Editing a minibinder against a MarR-type protein

The target, an HTH MarR-type domain-containing protein from Burkholderiales, had the sequence: MPPARPPRLIFLLNTAQRRLQQLVAAEQLRLAHDNADAPSPAQGGLLFVLQDSDGRTMGEIAQALDLAPSAATGLVQRTEALGWVQRATCPEDARTQRVWLLPAGRDQLPLLRSAIQRINRRLTTGFSPDELATVARWLQRVQQTAQEPDAP

The starting design, an 83-residue minibinder, had the sequence: SSPEERLRRRLRKAEELALEFERARNAGDKERMREVFRELNNLYEEMSAEADDSSESKEAKAILFFIILDFYFYMFGGDDDDD

A model of the two together, with the target as the first chain:
Amino acid sequence: MPPARPPRLIFLLNTAQRRLQQLVAAEQLRLAHDNADAPSPAQGGLLFVLQDSDGRTMGEIAQALDLAPSAATGLVQRTEALGWVQRATCPEDARTQRVWLLPAGRDQLPLLRSAIQRINRRLTTGFSPDELATVARWLQRVQQTAQEPDAP
Amino acid sequence: SSPEERLRRRLRKAEELALEFERARNAGDKERMREVFRELNNLYEEMSAEADDSSESKEAKAILFFIILDFYFYMFGGDDDDD
Repeated sequence: MPPARPPRLIFLLNTAQRRLQQLVAAEQLRLAHDNADAPSPAQGGLLFVLQDSDGRTMGEIAQALDLAPSAATGLVQRTEALGWVQRATCPEDARTQRVWLLPAGRDQLPLLRSAIQRINRRLTTGFSPDELATVARWLQRVQQTAQEPDAP
Repeated sequence: SSPEERLRRRLRKAEELALEFERARNAGDKERMREVFRELNNLYEEMSAEADDSSESKEAKAILFFIILDFYFYMFGGDDDDD
């Protein structure tokens, strides 16, 4: 029997990367169609922070997302305009505002989780955890090998 | 500069940030991971502000969108709380 040919890794990696881009673009478009106001990544981050611990102050949100105070305020305003969160003055301190996750905002979180899960299932179906660990190790090595070219 | 040159520059930056995140995650450096989130979100906002409707730009934005969301799942998702 002739020896098995090695995989054509340059072609496979380049083609797989292009197909992944098409797959995730289709998933993002699906999110927009399923709810006309799909969140931005920063708005998704805000919803995740509030799902973890609701009623956070503006300062706590800014710290959790590593945003300047003005950026956190703008993010909350844009998200509140969609009906996904609501600001309310703290009863104990009228100068403090807290942000609460509303039902419409909470409903976005399963849609985002499902989109990520669909992508991951399509990438991993048919492969064992050991096989996927080997692939991850190889991809990390490819990234490291290409990281510091010494010549122009 | 052309839209293609700006897109390539942004993709290189996104790649550098993804590598930085992996290094920070392996080191347990949560502060650095949050800083990478900020830079990735800024990059996404820059791409969204441009009037570039090419399929390449849309595909790049979608990749960045899911990279950032996956990072938020890692930070706030609580996947492995059985320890």

The site was largely helical. Helix 3 of the binder laid mostly hydrophobic side chains along target Val24, Gln28, Pro41, Phe48, Leu112 and Ile116. Helix 2 supplied polar contacts: binder Arg38 formed a salt bridge with target Asp66, and binder Asn41 hydrogen-bonded to the backbone of target Ala42. All structures and outcomes here came from computational prediction, not from laboratory measurement. Each round edited the best binder so far, the incumbent, and was judged against it.

Round 1 combined p.Glu35Lys and p.Tyr44Pro, and predicted recognition of the target was far poorer than in the starting design. On binder helix 2, Glu35 had only grazed target Asp66, while Tyr44 had packed on target Pro41 and hydrogen-bonded to target Gln28. The variant could not be placed reliably on the target. Proline lacks both the aromatic ring and the backbone NH that a helix needs, making it the likelier cause, though it was not tested alone. Both edits were dropped.

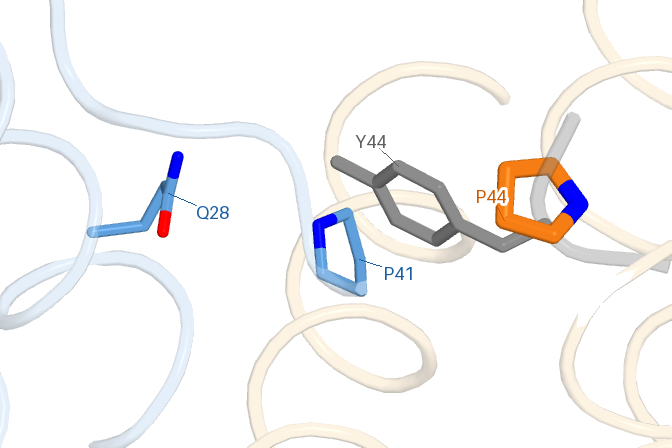
The p.Tyr44Pro edit beside target Gln28 and Pro41, with the old side chain in gray, the new one in orange and target residues in blue. Dashes in these pictures mark polar contacts in a single prediction; the discussion ignores those that don't recur across predictions.

Round 2 made the single edit p.Leu69Ile, and the variant gained predicted affinity. Leu69, on binder helix 3, had packed on target Leu112. Isoleucine kept that contact and reached target Ile116, while binder Phe65 also came against target Leu112. The two side chains are equal in size and similarly hydrophobic, so the gain probably reflected shape, with the earlier branch of isoleucine fitting this patch better. The variant became the incumbent.

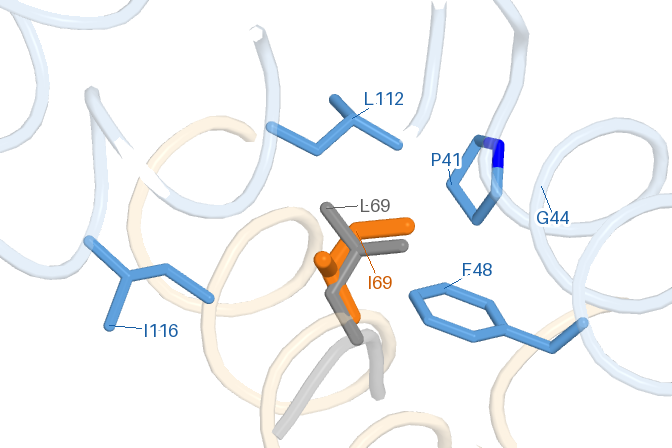
The p.Leu69Ile edit with target Pro41, Phe48, Leu112 and Ile116.

In round 3, p.Glu22Arg with p.Glu35Leu was predicted to be roughly binding-neutral. Binder position 22, on helix 1, had no lasting contact with the target in either form, and Leu35 brushed target Asp66 as lightly as glutamate had. These positions seemed too peripheral for their charges to matter much. Neither edit was kept.

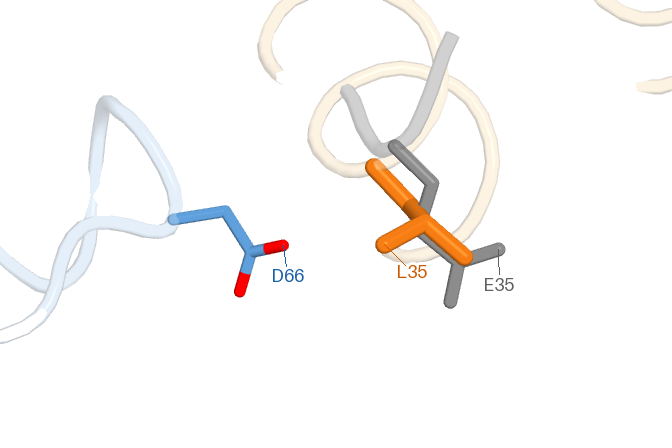
The p.Glu35Leu edit with target Asp66.

In the p.Arg34Leu variant of round 4, modelled recognition about equalled that of the incumbent. Arg34, on binder helix 2, had skimmed target Gln63, Ala64 and Asp66, whereas leucine settled on target Ala64. Trading a loosely placed charge for a small hydrophobic contact apparently made little difference, and the incumbent stood.

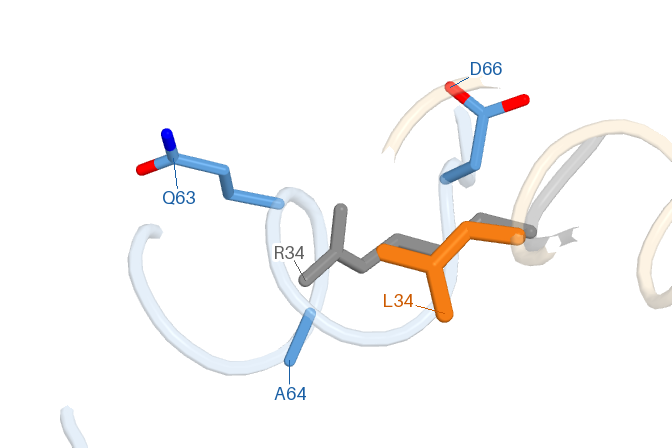
The p.Arg34Leu edit with target Gln63, Ala64 and Asp66.

The round 5 variant carried p.Arg34Gln, p.Ser57His, p.Glu59Gln and p.Phe73Met, and gained computed affinity. Binder Gln34 packed on target Ala64 and also hydrogen-bonded to its backbone, which leucine could not have done. On binder helix 3, position 57 stayed clear of the target, and Gln59 rested on target Gln21 as glutamate had. Flexible Met73 kept the old ring's contacts with target Phe48, Arg113 and Ile116, but not Leu112. The new hydrogen bond was a plausible contributor, although no edit could be credited individually. All four were carried forward.

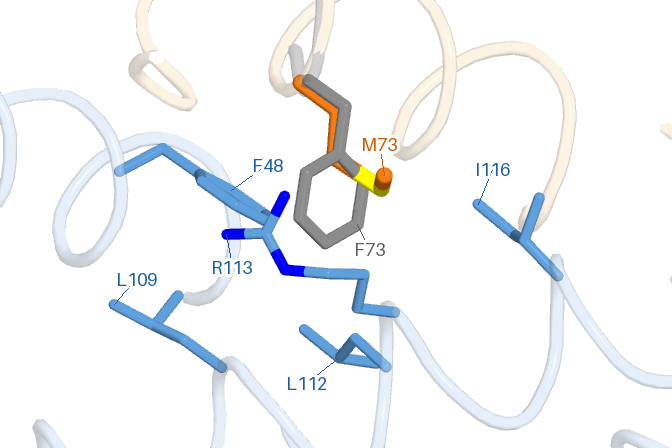
The p.Phe73Met edit with target Phe48, Leu112, Arg113 and Ile116.

In round 6, p.Asn42Asp, p.Ile63Met and p.Gly77Asn together helped predicted binding. Binder position 42, on helix 2, made no steady contact before or after. Met63, on helix 3, covered target Leu20, Gln21 and Val24, as isoleucine had. In the following loop, binder Gly77 had hydrogen-bonded to target Arg113 through its backbone, and Asn77 also bonded to that arginine. Binder Arg38 gained packing on target Leu67, and binder Asn41 on target Pro41. Helix 2 may therefore have seated more closely, but the responsible edit was unclear. This variant became the incumbent.

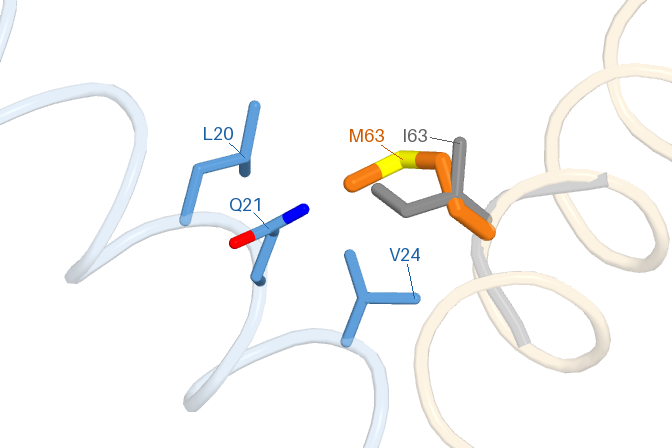
The p.Ile63Met edit with target Leu20, Gln21 and Val24.

With p.Leu11Glu and p.Phe37Leu, in round 7, predicted recognition was improved over the incumbent. On binder helix 1, Leu11 had made no steady contact, and Glu11 only grazed target Gln21. Binder position 37, on helix 2, stayed off the target, and binder Asn41 lost its packing on target Pro41. The contacts did not explain the gain, which may have arisen within the binder's own fold. Both edits were carried forward.

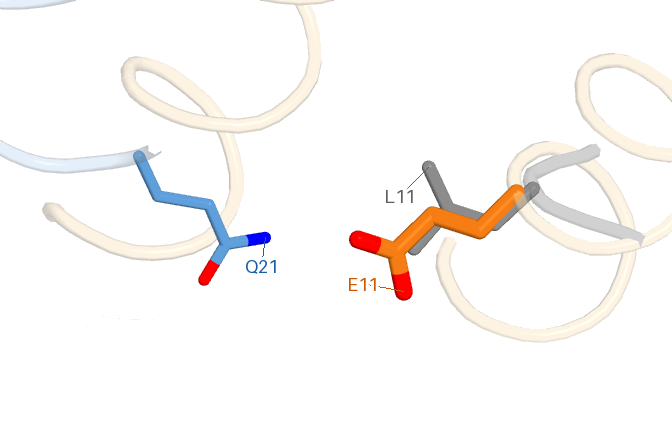
The p.Leu11Glu edit with target Gln21.

The round 8 variant, with p.Glu35Arg, p.Gln59Leu and p.Gly78Asp, roughly kept its predicted affinity. Binder Glu35 now lay against target Asp66, acid beside acid, and arginine kept the packing without the like charge. Binder Leu59 took over the contact with target Gln21, and loop position 78 remained out of contact. Binder Asn41 and Asp70 gained packing on target Pro41 and Ile116, respectively, while binder Ala62 left target Val24. Relieving the apparent repulsion brought no net benefit in this combination, and the incumbent was retained.

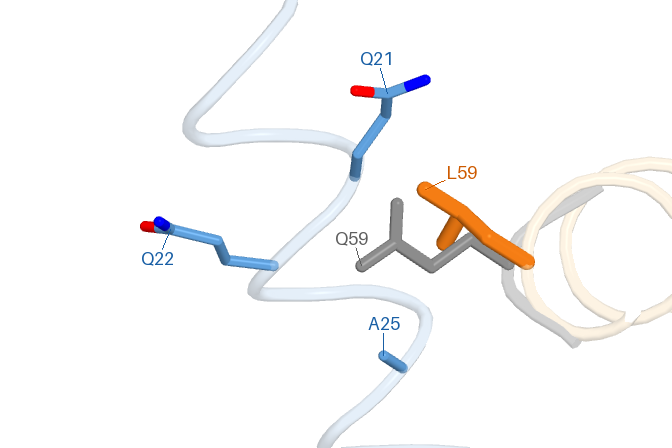
The p.Gln59Leu edit with target Gln21, Gln22 and Ala25.

In round 9, p.Gln59Ser with p.Ile68Trp severely hindered modelled binding. The short serine hardly reached target Gln21. On binder helix 3, Ile68 had packed on target Pro41, and tryptophan extended to target Ala42 as well. Meanwhile binder Ala62 lost target Ala25, and binder Glu35 no longer held its charge close to target Asp66. The large ring may have wedged the partners apart, though the shortened side chain at 59 could have contributed. The pair was discarded.

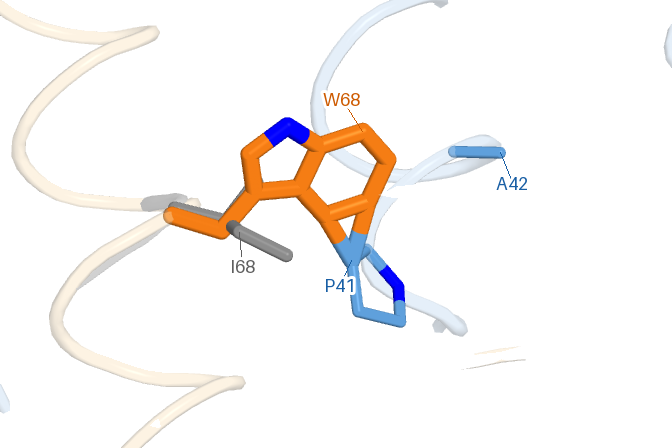
The p.Ile68Trp edit with target Pro41 and Ala42.

Round 10 introduced p.Phe66Val and p.Ile69Asp, and computed recognition was far poorer than in the incumbent. Phe66, on binder helix 3, had spanned target Val24, Glu27, Gln28, Leu31, Ala115, Ile116 and Ile119, of which valine reached only Val24. Binder Asp69 still met target Leu112, but placed a charge on a hydrophobic surface. Binder Arg38 lost target Leu67, although binder Phe65 and Phe76 picked up target Ser40 and Ala64, respectively. An emptied pocket and a poorly solvated acid were both plausible causes. Neither edit was kept.

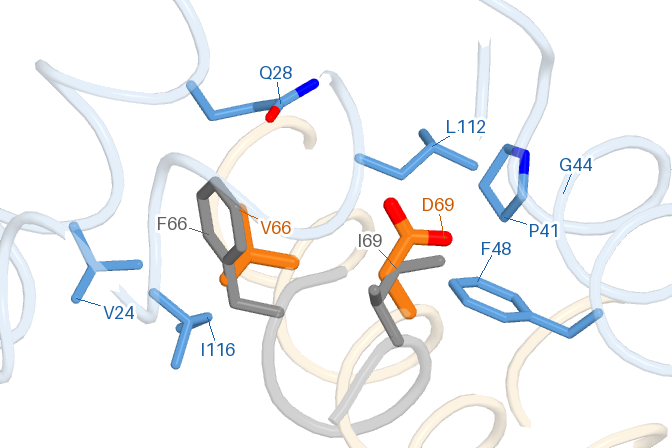
The p.Phe66Val and p.Ile69Asp edits with target Val24, Gln28, Leu112 and Ile116.

The round 11 variant combined p.Tyr44Asn, p.Phe66Tyr, p.Met73Phe and p.Phe76Val, and lost a great deal of predicted affinity. Binder Asn44 still touched target Pro41, with a smaller side chain. Binder Tyr66 lost target Glu27 and Leu31, perhaps because its hydroxyl suited the largely nonpolar pocket poorly. Binder Phe73 held target Phe48 and Arg113 but lost Ile116, which binder Ile69 picked up. Binder Val76, on helix 3, kept target Phe48 and Asp52 but lost Val49. Packing had thinned in several places, so no single cause could be assigned. The incumbent stood.

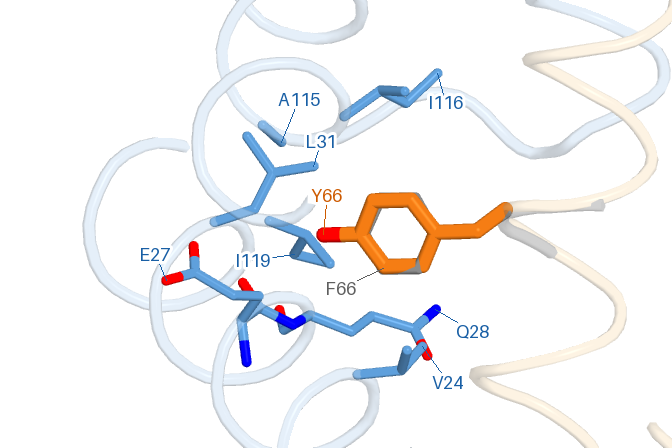
The p.Phe66Tyr edit with target Val24, Glu27, Gln28, Leu31, Ala115, Ile116 and Ile119.

In round 12, p.Leu19Val with p.Glu35Met was essentially binding-neutral in the prediction. Leu19, on binder helix 1, had brushed target Gln143 and Gln147, and valine brushed only the latter. Binder Met35 removed the like charge near target Asp66 but scarcely touched that residue. Both positions appeared to lie on a tolerant rim, and the edits were not adopted.

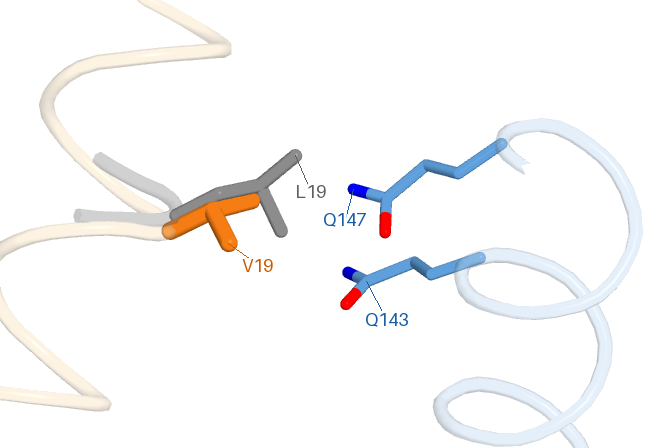
The p.Leu19Val edit with target Gln143 and Gln147.

In the p.Phe65Tyr variant of round 13, predicted recognition was about equal to that of the incumbent. Phe65, on binder helix 3, had packed on target Leu31, Pro41 and Leu112. Tyrosine kept these, added target Gln28 and Ser40, and hydrogen-bonded to the backbone of target Pro39. Binder Asn41 regained target Pro41, while binder Gln59 lost target Gln21. The new bond may merely have repaid the cost of taking the hydroxyl out of water. The incumbent kept its phenylalanine.

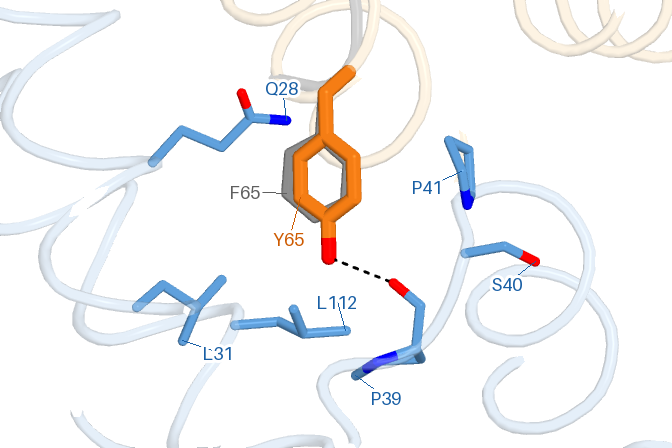
The p.Phe65Tyr edit with target Gln28, Leu31, Pro39, Ser40, Pro41 and Leu112.

The round 14 variant, with p.Ala62Arg and p.Ile68Lys, suffered a large loss of computed affinity. Ala62, on binder helix 3, had sat close against target Val24, Ala25 and Gln28, and binder Ile68 had lain on target Pro41. No dependable bound arrangement emerged for the variant. Long, charged side chains probably found neither room nor compensating partners at these nonpolar contacts. Both edits were dropped.

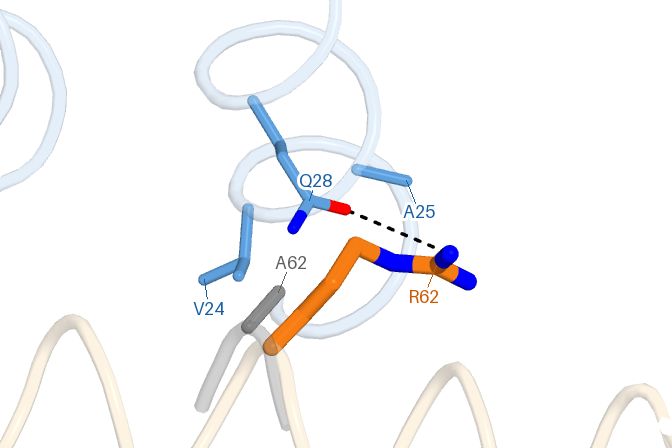
The p.Ala62Arg edit with target Val24, Ala25 and Gln28.

In round 15, p.Ala62Val with p.Phe65Ile hindered predicted binding. Binder Val62 kept target Val24 and Gln28 but lost Ala25, and binder Ile65 kept target Pro41 but lost Leu31 and Leu112. Binder Asn41 and Asp70 gained packing on target Pro41 and Ile116, respectively. Both replacements were hydrophobic, which suggested a problem of shape: too much bulk at 62, too little reach at 65, or both. The incumbent was retained.

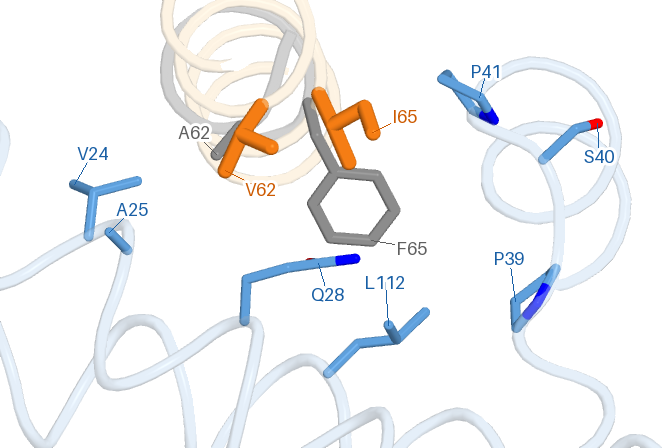
The p.Phe65Ile and p.Ala62Val edits with target Val24, Ala25, Gln28, Pro41 and Leu112.

With p.Leu19Phe and p.Gln59Leu, in round 16, modelled recognition roughly matched that of the incumbent. Binder Phe19 packed on target Gln143, which leucine had only grazed, and binder Leu59 replaced glutamine against target Gln21. Binder Asp70 gained target Ile116, but binder Ala62 lost target Val24 and Ala25. Added hydrophobic contact with these polar edge residues seemed to offer little, and neither edit was kept.

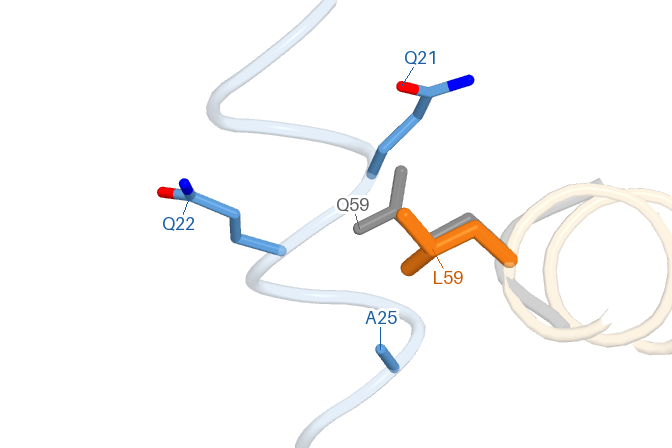
The p.Gln59Leu edit with target Gln21, Gln22 and Ala25.

The round 17 variant, with p.Glu11Ile, p.Glu35Gln and p.Met63Asp, approximately kept its predicted affinity. Binder Ile11 made no steady contact, and binder Gln35 only skimmed target Asp66, without the like charge. Binder Asp63 exchanged packing on target Leu20, Gln21 and Val24 for a hydrogen bond to target Gln21, whose backbone also bonded to binder Gln59. Binder Ala62 lost target Val24 and Ala25, and binder Phe66 lost target Ile119. The polar bonds may have offset the lost packing. The incumbent stood.

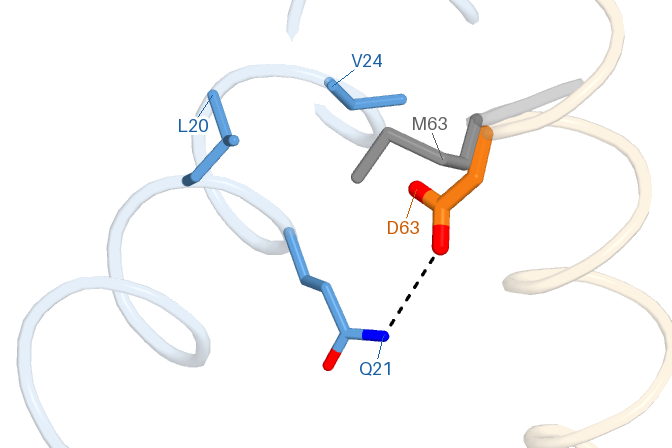
The p.Met63Asp edit with target Leu20, Gln21 and Val24.

In round 18, p.Arg38Lys, p.Ala62Ile, p.Phe66Met and p.Asp70Thr together hindered computed binding. Binder Lys38 still packed on target Asp66 and Leu67 but lacked the salt bridge. Binder Ile62 lost target Ala25, and binder Met66 fell short of target Leu31, Ala115 and Ile119. Binder Thr70 grazed target Ile116, as aspartate had. Binder Met63 also lost target Leu20, and the charge of binder Glu35 was no longer close to target Asp66. The missing salt bridge, crowding at 62 or an underfilled pocket at 66 could each have contributed. The edits were discarded.

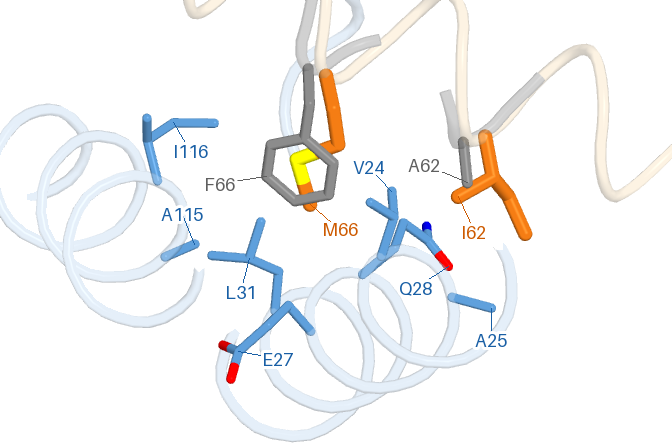
The p.Phe66Met and p.Ala62Ile edits with target Val24, Ala25, Gln28, Leu31, Ala115 and Ile116.

The best design overall was the round 7 variant, which held the edits of rounds 2, 5, 6 and 7. It was predicted to bind far better than the starting design, with a confidently modelled interface. Its sequence was: SSPEERLRRRERKAEELALEFERARNAGDKERMQEVLRELNDLYEEMSAEADDSSEHKQAKAMLFFIIIDFYMYMFNGDDDDD

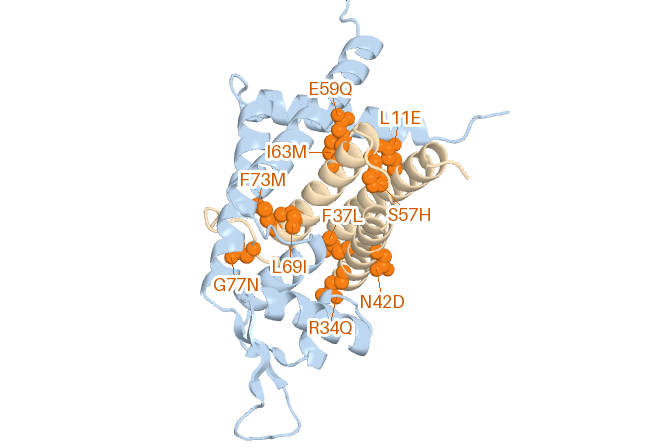
The whole final complex, with the target in pale blue, the binder in pale orange and side chains that differ from the start as orange spheres.

The predictions favored a closely fitted hydrophobic face on binder helix 3. They favored phenylalanine at 66, filling the pocket between target Val24, Leu31, Ile116 and Ile119; an aromatic ring at 65, over target Pro41 and Leu112; and a small alanine at 62, against target Ala25. Isoleucine suited 68 and 69, with the advantage over leucine at 69 shown by a lone edit. Binder Tyr72, Met73 and Phe76 covered target Phe48. On binder helix 2, the favored design kept Arg38 paired with target Asp66, Asn41 bonded to the backbone of target Ala42, and Tyr44 on target Pro41, and added Gln34 against target Ala64. Binder positions 19, 22 and 35 were tolerant, and 59 and 63 accepted both polar and nonpolar residues.

The changes to avoid, inferred from combined edits, were proline within helix 2, added bulk at 62 or 68, charge at 62, 68 or 69, replacement of Phe66, and loss of the rings at 44, 65 or 76. Extra contacts at the rim seldom improved predicted binding, and the models consistently favored keeping the hydrophobic center filled without crowding it.